Researcher: The target is a Knr4/Smi1-like domain-containing protein from Cyanobacteriota. Where does our 70-residue minibinder sit on it?

Modeller: Across a site made of helices, strands and loops, with hydrophobic patches among charged side chains. The structures, and every verdict on whether binding rises, falls or holds, come from computation rather than measurement.

Researcher: The target sequence is: MKQLFQPRNPLVRTFAQSLKRYCPDAQNLLNSGAIETEIDLFKNRYQQSLPETFYDFYRWYNGSAYESSENKWLLPFEHGRSILSLASIVKEKKNWDTQSQVYFQEWQPGEYWNKAWIPFMKVDDLWLRVVDTKGCFDGVPGQIISFECKNEPLRSIECDSFDKWLETVIAKIELECLFKEFHEIGLEEEKAIFAIDKRINPNRHSVELEPRIT

The starting binder is: MRYRRISELEMREFIFLMANGEVSEDELRDFRRRLKRYLRHLGGRSRLMERYLRYIEDYMRERGIEVDDD

The predicted pose of the binder on its target:
Amino acid sequence: MKQLFQPRNPLVRTFAQSLKRYCPDAQNLLNSGAIETEIDLFKNRYQQSLPETFYDFYRWYNGSAYESSENKWLLPFEHGRSILSLASIVKEKKNWDTQSQVYFQEWQPGEYWNKAWIPFMKVDDLWLRVVDTKGCFDGVPGQIISFECKNEPLRSIECDSFDKWLETVIAKIELECLFKEFHEIGLEEEKAIFAIDKRINPNRHSVELEPRIT
Amino acid sequence: MRYRRISELEMREFIFLMANGEVSEDELRDFRRRLKRYLRHLGGRSRLMERYLRYIEDYMRERGIEVDDD
Repeated sequence: MKQLFQPRNPLVRTFAQSLKRYCPDAQNLLNSGAIETEIDLFKNRYQQSLPETFYDFYRWYNGSAYESSENKWLLPFEHGRSILSLASIVKEKKNWDTQSQVYFQEWQPGEYWNKAWIPFMKVDDLWLRVVDTKGCFDGVPGQIISFECKNEPLRSIECDSFDKWLETVIAKIELECLFKEFHEIGLEEEKAIFAIDKRINPNRHSVELEPRIT
Repeated sequence: MRYRRISELEMREFIFLMANGEVSEDELRDFRRRLKRYLRHLGGRSRLMERYLRYIEDYMRERGIEVDDD
């Protein structure tokens, strides 16, 4: 569904314009936007404090075009990560919310997985990126957390918000080298990418989970 | 489990320091060994971490640091 001739949100608009200007072929790596009915169902299902920028992003782009293990419809500047469609977010979150009731009991409740987390990016079926609507680990509500899914005790606090994540991605799009295939990105590109991450997200840090004492 | 697991943030910080020439030869060898152990623990399927391992190994080769001694 097409909502408008351009995104309503200024950051989403800048993202779309940056893709068109610097990475015109990359626009085909993203699905068309979710219809308003799907947005409304998602909002009602997860009455979490997700910013309107998140919803406006999905109104314009409903995730990556392909998520299959053999397809590379991934945004190269995100180290091969897929952006999950709203339907895939619901499926992924339901799976994690269910698993956390039975597994991960060696960790403090809500630390390995938290029901306030909304997974929106994934790579290799191993690495998730979530919007943490609660602000776990003495952080801020809406912060972006990345972690490895195989009982890994580390949590990377990447960005203070979805808006900061989108700002970071916009800055990375302007690096023309980001559209190279995953294996073609070299050290100079990684330096430039990391410098952007540090500049926009100076509060980046890792937290190591502590086992439950019981 | 600190020595068997590496966060993406920690990994990217190491790559940044390495690319700036701020990592010693001993640190390269130690981190490479740690990353190889981590990849084995993951069961061999992390394209992200395998790519970072290749960066480290290529960097070592470019500087004449022996790679195949693990």

Each design is compared with its parent, the best so far. What happens with binder Arg5 to Gln plus Tyr55 to Leu?

Modeller: Predicted affinity increases greatly, and this becomes the parent. Loop residue 5 shifts its hydrogen bond from the backbone of target Asn151 to that of Leu154. In helix 3, Leu55 gives up tyrosine's hydrogen bonds to target Ile185 and Glu190 but still rests on Gly186. Binder Tyr3 and His41 gain hydrogen bonds to target Glu152. Neither replacement can be credited alone.

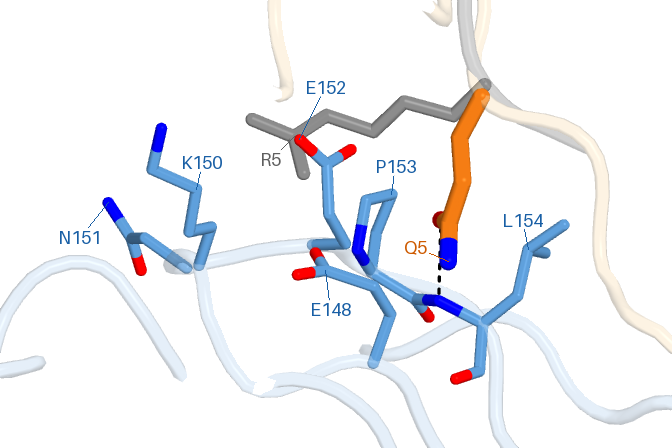
Arg5 to Gln near target Asn151, Glu152, Pro153 and Leu154, with the old side chain gray, the new one orange and target residues blue. Each close-up shows one of several predicted models, with close polar atoms joined by dashes; a bond that most other predictions lack is treated as absent in the text.

Researcher: And Phe31 to Ser?

Modeller: That is predicted to destabilize the complex severely. Neither side chain makes lasting contact with the target, yet binder Tyr3 and Gln5 lose hydrogen bonds to it. Phenylalanine may support the binder's own fold from helix 2.

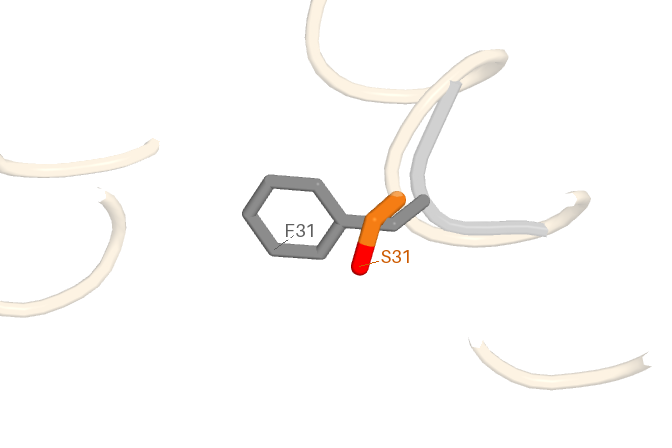
Phe31 to Ser, with no target residue close enough to draw.

Researcher: What about His41 to Arg with Met49 to Phe?

Modeller: Predicted affinity decreases. Arg41, in helix 2, loses histidine's hydrogen bonds to target Lys150 and Glu152. In helix 3, methionine lies against target Trp127, whereas the more rigid phenylalanine only grazes Glu148. Either loss could matter.

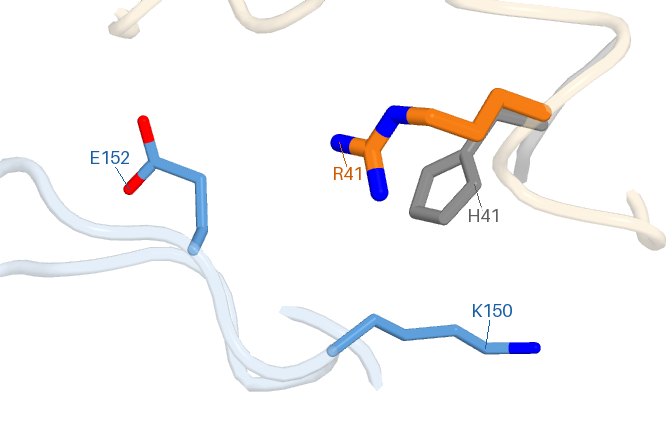
His41 to Arg near target Lys150 and Glu152.

Researcher: Tyr52 to Lys, in helix 3?

Modeller: The predicted affinity decreases sharply. Tyrosine only brushes target His79 and Glu190, while lysine forms a salt bridge with Glu190. However, binder Leu48 and Met49 lose their packing against target His79 and Trp127, which may outweigh the new ion pair.

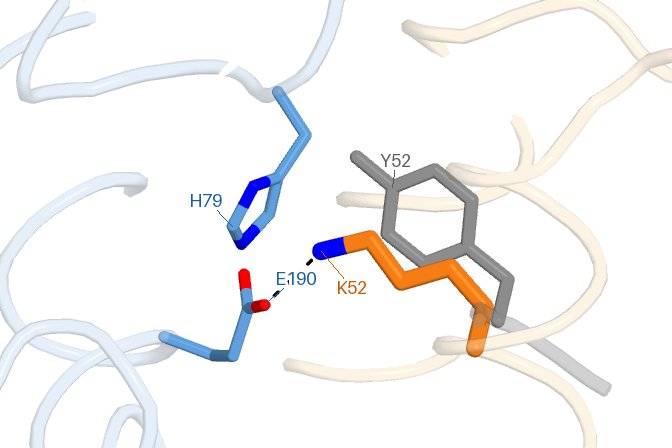
Tyr52 to Lys near target His79 and Glu190.

Researcher: How does Arg47 to Phe fare?

Modeller: It is predicted to destabilize the complex. This helix 3 arginine holds target Asp124 through a salt bridge and a backbone hydrogen bond. Phenylalanine loses both, and packing against target Lys72 and Trp73 apparently cannot compensate.

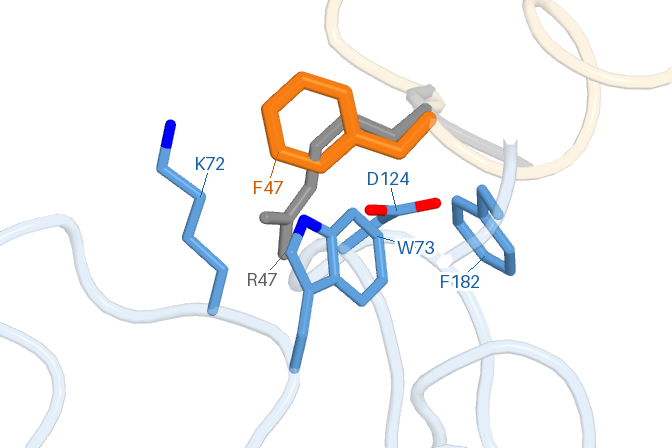
Arg47 to Phe near target Lys72, Trp73 and Asp124.

Researcher: Suppose we combine Ser7 to Ala and Ala19 to Ile.

Modeller: Predicted affinity decreases steeply, and no reliable binding arrangement emerges. In the parent, loop residue Ser7 hydrogen-bonds to target Ser206, and Ala19 in helix 1 nestles against target Leu187 and Lys191. Losing the hydroxyl or crowding that spot could be responsible.

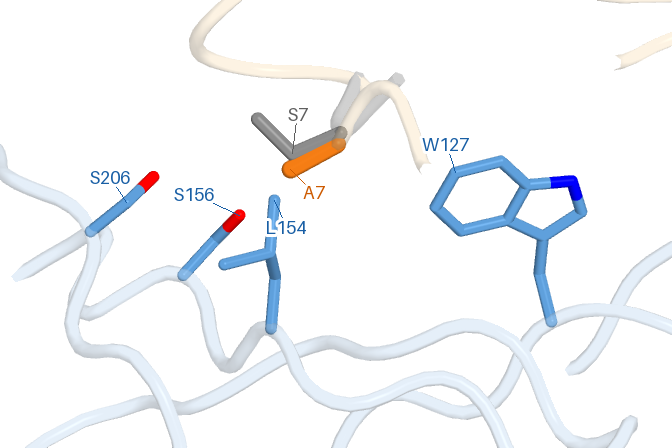
Ser7 to Ala near target Leu154, Ser156 and Ser206.

Researcher: Leu9 to Val together with Tyr59 to Leu?

Modeller: The pair is predicted to destabilize the complex greatly. Val9 in helix 1 still meets target Arg204 and His205, and Leu59 in helix 3 still meets Leu187, so these contacts explain little. Smaller side chains may fill the space less well.

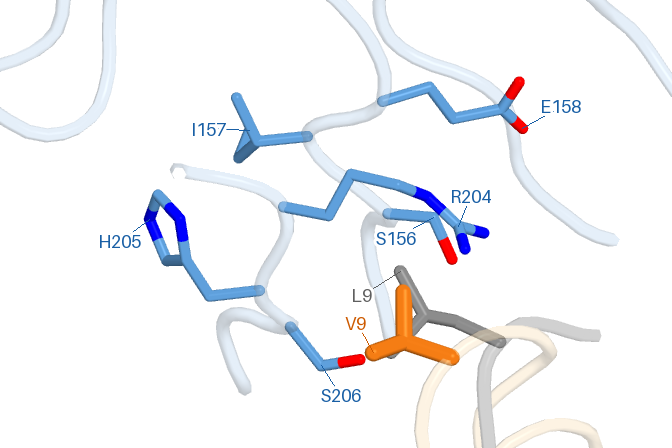
Leu9 to Val near target Arg204 and His205.

Researcher: What does Ala19 to Glu do?

Modeller: It brings a large decrease in predicted affinity, with the binder's placement left uncertain. Although target Lys191 offers a positive charge, the spot beside it and Leu187 probably suits a small side chain. That would also fit the design containing isoleucine here.

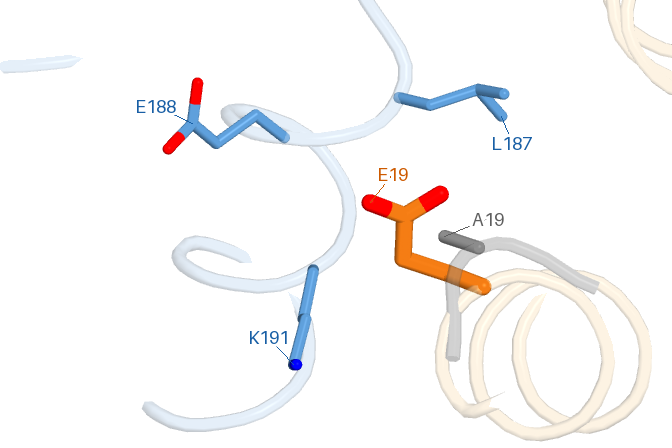
Ala19 to Glu near target Leu187, Glu188 and Lys191.

Researcher: And Glu8 to Trp with Ser46 to Lys?

Modeller: Together they are predicted to destabilize the complex severely, leaving no dependable docked structure. Tryptophan cannot reproduce the salt bridge from Glu8, in helix 1, to target Arg81. Lysine also adds bulk and charge to a loop that skims target Asp124, Leu126 and Trp127. Their effects cannot be separated.

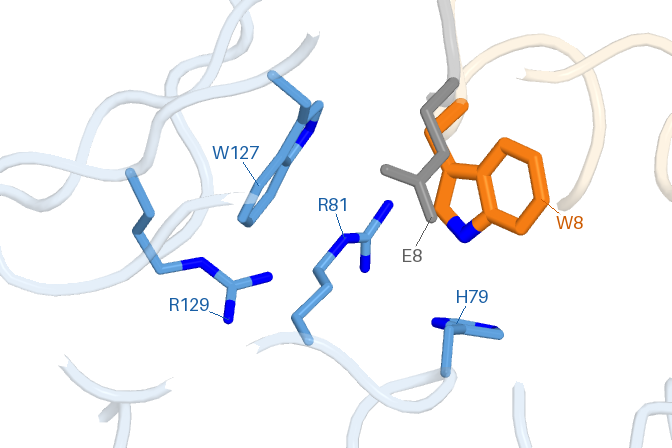
Glu8 to Trp near target Arg81, Trp127 and Arg129.

Researcher: Phe16 to Tyr, in helix 1?

Modeller: Predicted affinity is essentially unchanged, so the parent stays. Both rings lie against target Lys191 and Phe194, and the added hydroxyl seems to make little difference.

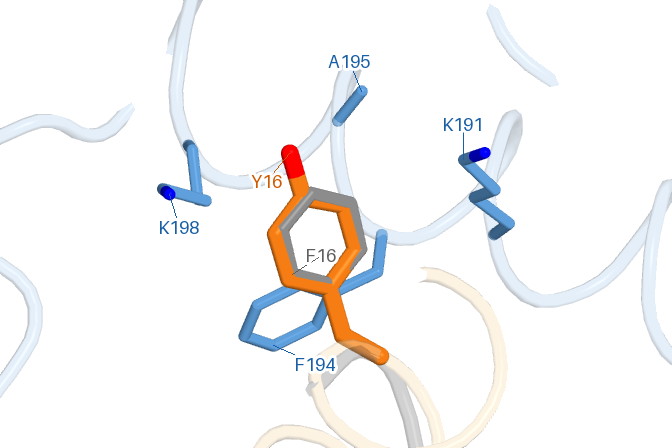
Phe16 to Tyr near target Lys191 and Phe194.

Researcher: What about Tyr38 to Lys, in helix 2?

Modeller: Predicted affinity holds about level, and the replacement is not kept. Packing against target Trp127 gives way to a salt bridge with Glu148, while binder Tyr3 and Gln5 lose hydrogen bonds. The gains and losses seem to cancel.

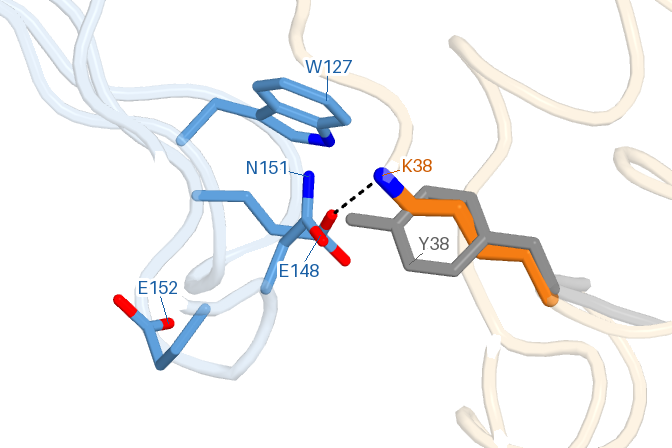
Tyr38 to Lys near target Trp127 and Glu148.

Researcher: Arg51 to His?

Modeller: This is predicted to stabilize the complex, and it becomes the parent. In helix 3, arginine forms a salt bridge with target Glu190 and a hydrogen bond to the Ile185 backbone. Histidine instead hydrogen-bonds to Glu190 and packs against Ile185, keeping contact with Phe182. Binder Arg47 and Leu55 also gain packing, so the compact ring may let this helix settle better.

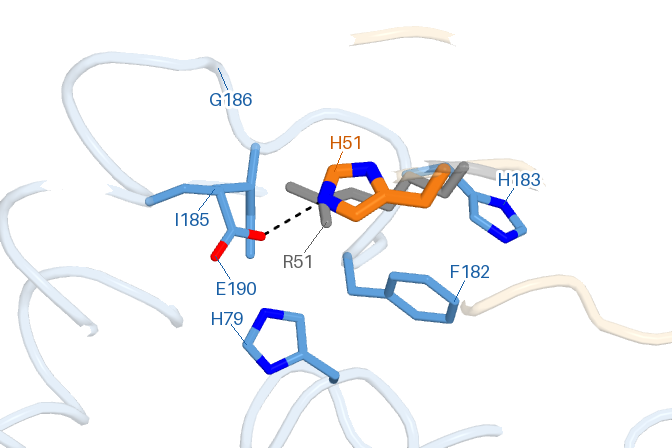
Arg51 to His near target Phe182, Ile185 and Glu190.

Researcher: How about Leu55 to Ile?

Modeller: Predicted affinity barely moves, so leucine stays. Isoleucine keeps contact with target Gly186 and trades Glu190 for Leu187. Either aliphatic shape appears to fit.

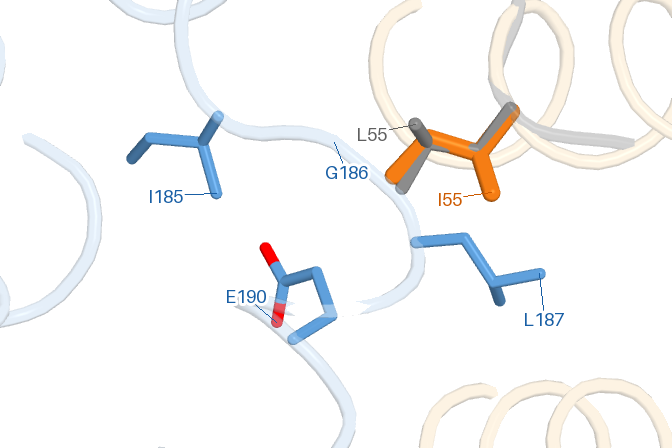
Leu55 to Ile near target Gly186, Leu187 and Glu190.

Researcher: And Arg45 to Gln with Leu55 to Tyr?

Modeller: Predicted affinity decreases greatly. Loop residue 45 goes from grazing target Asp124 and Leu126 to hydrogen-bonding with Lys150, and Tyr55 regains its bond to the Ile185 backbone. But binder Leu48 and His51 lose packing against target Trp127 and Ile185. Tyrosine may be too bulky here, though it is never changed alone.

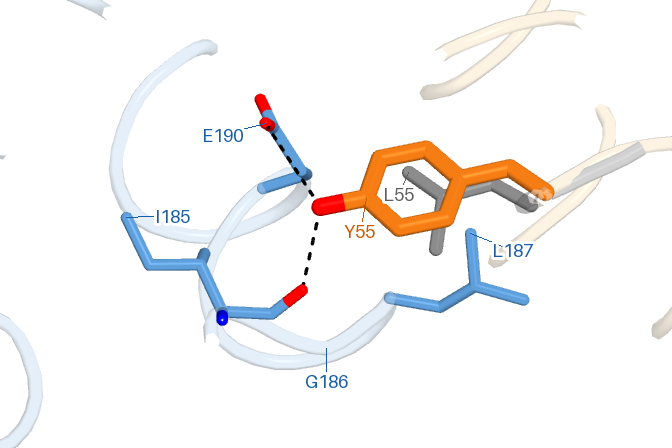
Leu55 to Tyr near target Ile185, Leu187 and Glu190.

Researcher: What follows from Tyr52 to Arg?

Modeller: It is predicted to destabilize the complex substantially. In this parent, tyrosine hydrogen-bonds to target His79, which arginine scarcely reaches. Binder Arg47 loses its backbone bond to target Asp124, and Leu48 leaves Trp127. As with lysine, a long cationic side chain seems to unsettle helix 3.

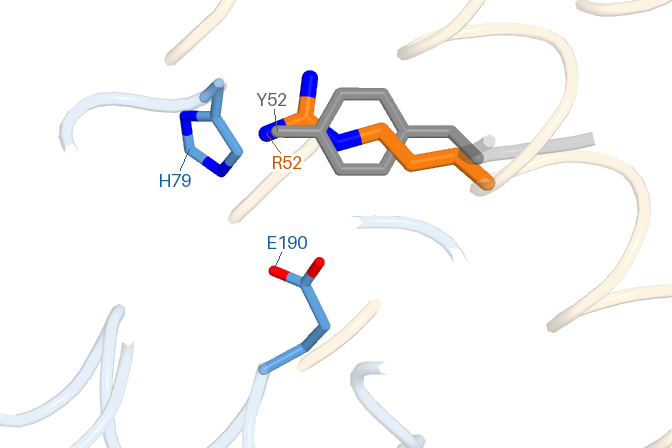
Tyr52 to Arg near target His79 and Glu190.

Researcher: Tyr38 to Lys combined with Tyr52 to Thr?

Modeller: Predicted affinity stays about the same, and the parent remains. Lys38 again pairs with target Glu148, while Thr52 loses the bond to His79. So tyrosine seems dispensable at 52, at least alongside Lys38, and the trouble with lysine and arginine there may be their charge or length.

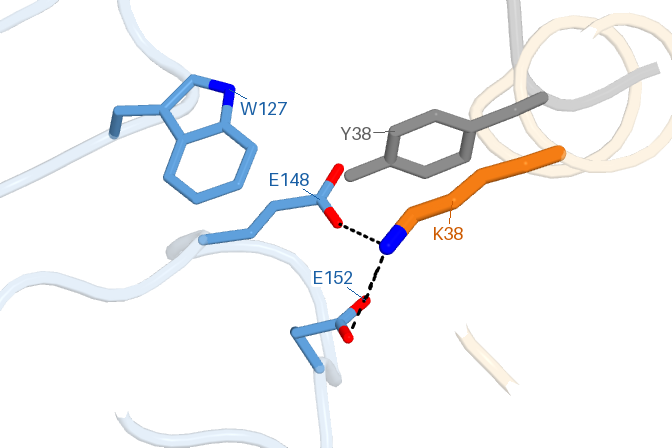
Tyr38 to Lys near target Trp127, Glu148 and Glu152.

Researcher: What about His41 to Arg by itself?

Modeller: Predicted affinity increases, making this the parent. Here histidine has no persistent target contact and arginine only brushes Asn151, which explains little. Elsewhere, binder Arg4 gains a salt bridge with target Glu208, and binder Glu10 a hydrogen bond to Ser206. This casts suspicion on Met49 to Phe in the earlier pair, although the parents differ.

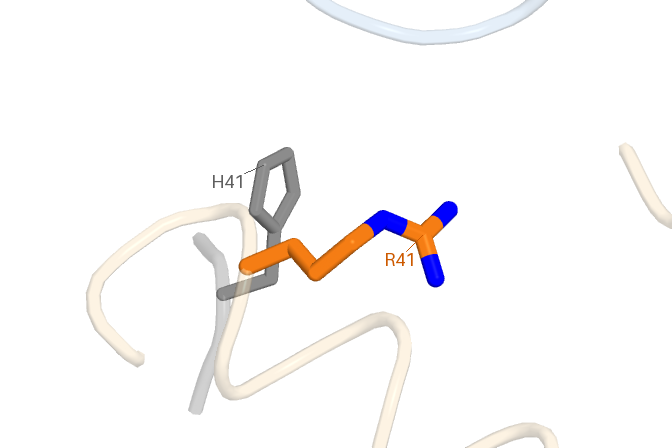
His41 to Arg, with no target residue close enough to draw.

Researcher: Ser46 to Glu?

Modeller: That is predicted to destabilize the complex strongly. Serine hydrogen-bonds to target Trp127, whereas glutamate only skims Arg81, Val123 and Leu126. Binder Glu8, Tyr38 and Leu42 also lose packing. This loop position probably has little room for a long, charged side chain.

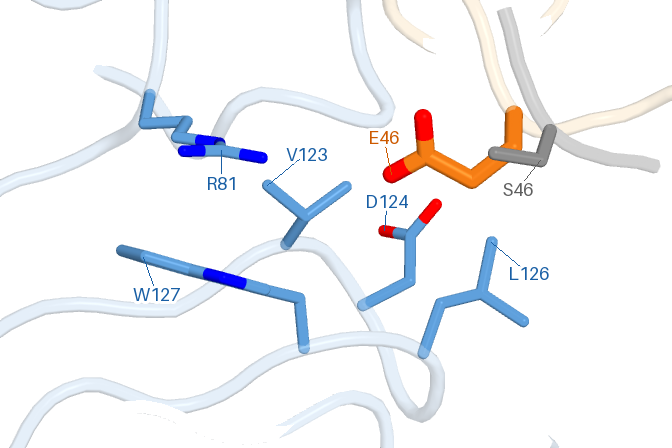
Ser46 to Glu near target Arg81, Leu126 and Trp127.

Researcher: Which design is best overall?

Modeller: The one carrying Arg5 to Gln, His41 to Arg, Arg51 to His and Tyr55 to Leu. Its predicted affinity is far above the starting binder's, and its interface is modelled with confidence.

Its sequence is: MRYRQISELEMREFIFLMANGEVSEDELRDFRRRLKRYLRRLGGRSRLMEHYLRLIEDYMRERGIEVDDD

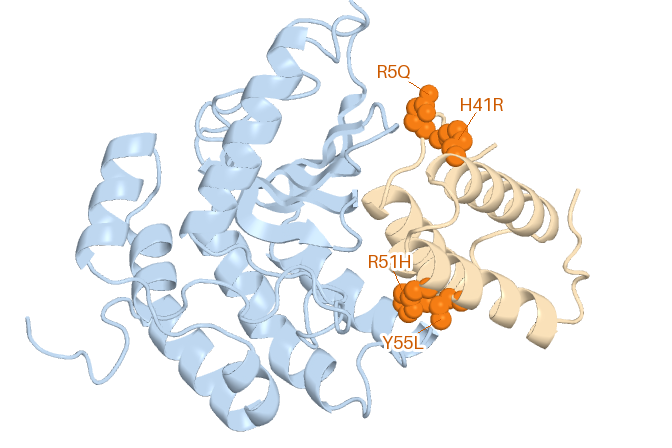
The final complex, with the target pale blue, the binder pale orange and side chains that differ from the start as orange spheres.

Researcher: So what does this target want from a binder?

Modeller: The predictions favor nonpolar packing supported by well-placed polar bonds. In helix 1, that means Leu9 against target Arg204 and His205, an aromatic ring at 16 against Phe194, and a small residue at 19 beside Leu187. Binder Glu8 and Arg47 supply opposite charges for target Arg81 and Asp124. Around target Trp127, the favored set is a small, polar Ser46 with hydrophobic Leu48 and Met49. Near target Ile185 through Glu190, it is histidine at 51, leucine or isoleucine at 55, and Tyr59. The best design also has Gln5 against target Leu154 and Arg41 at the margin.

The predictions argue against long charged side chains at binder positions 19, 46 and 52, against shrinking Phe31 to serine, and against gaining a salt bridge at the expense of neighboring packing.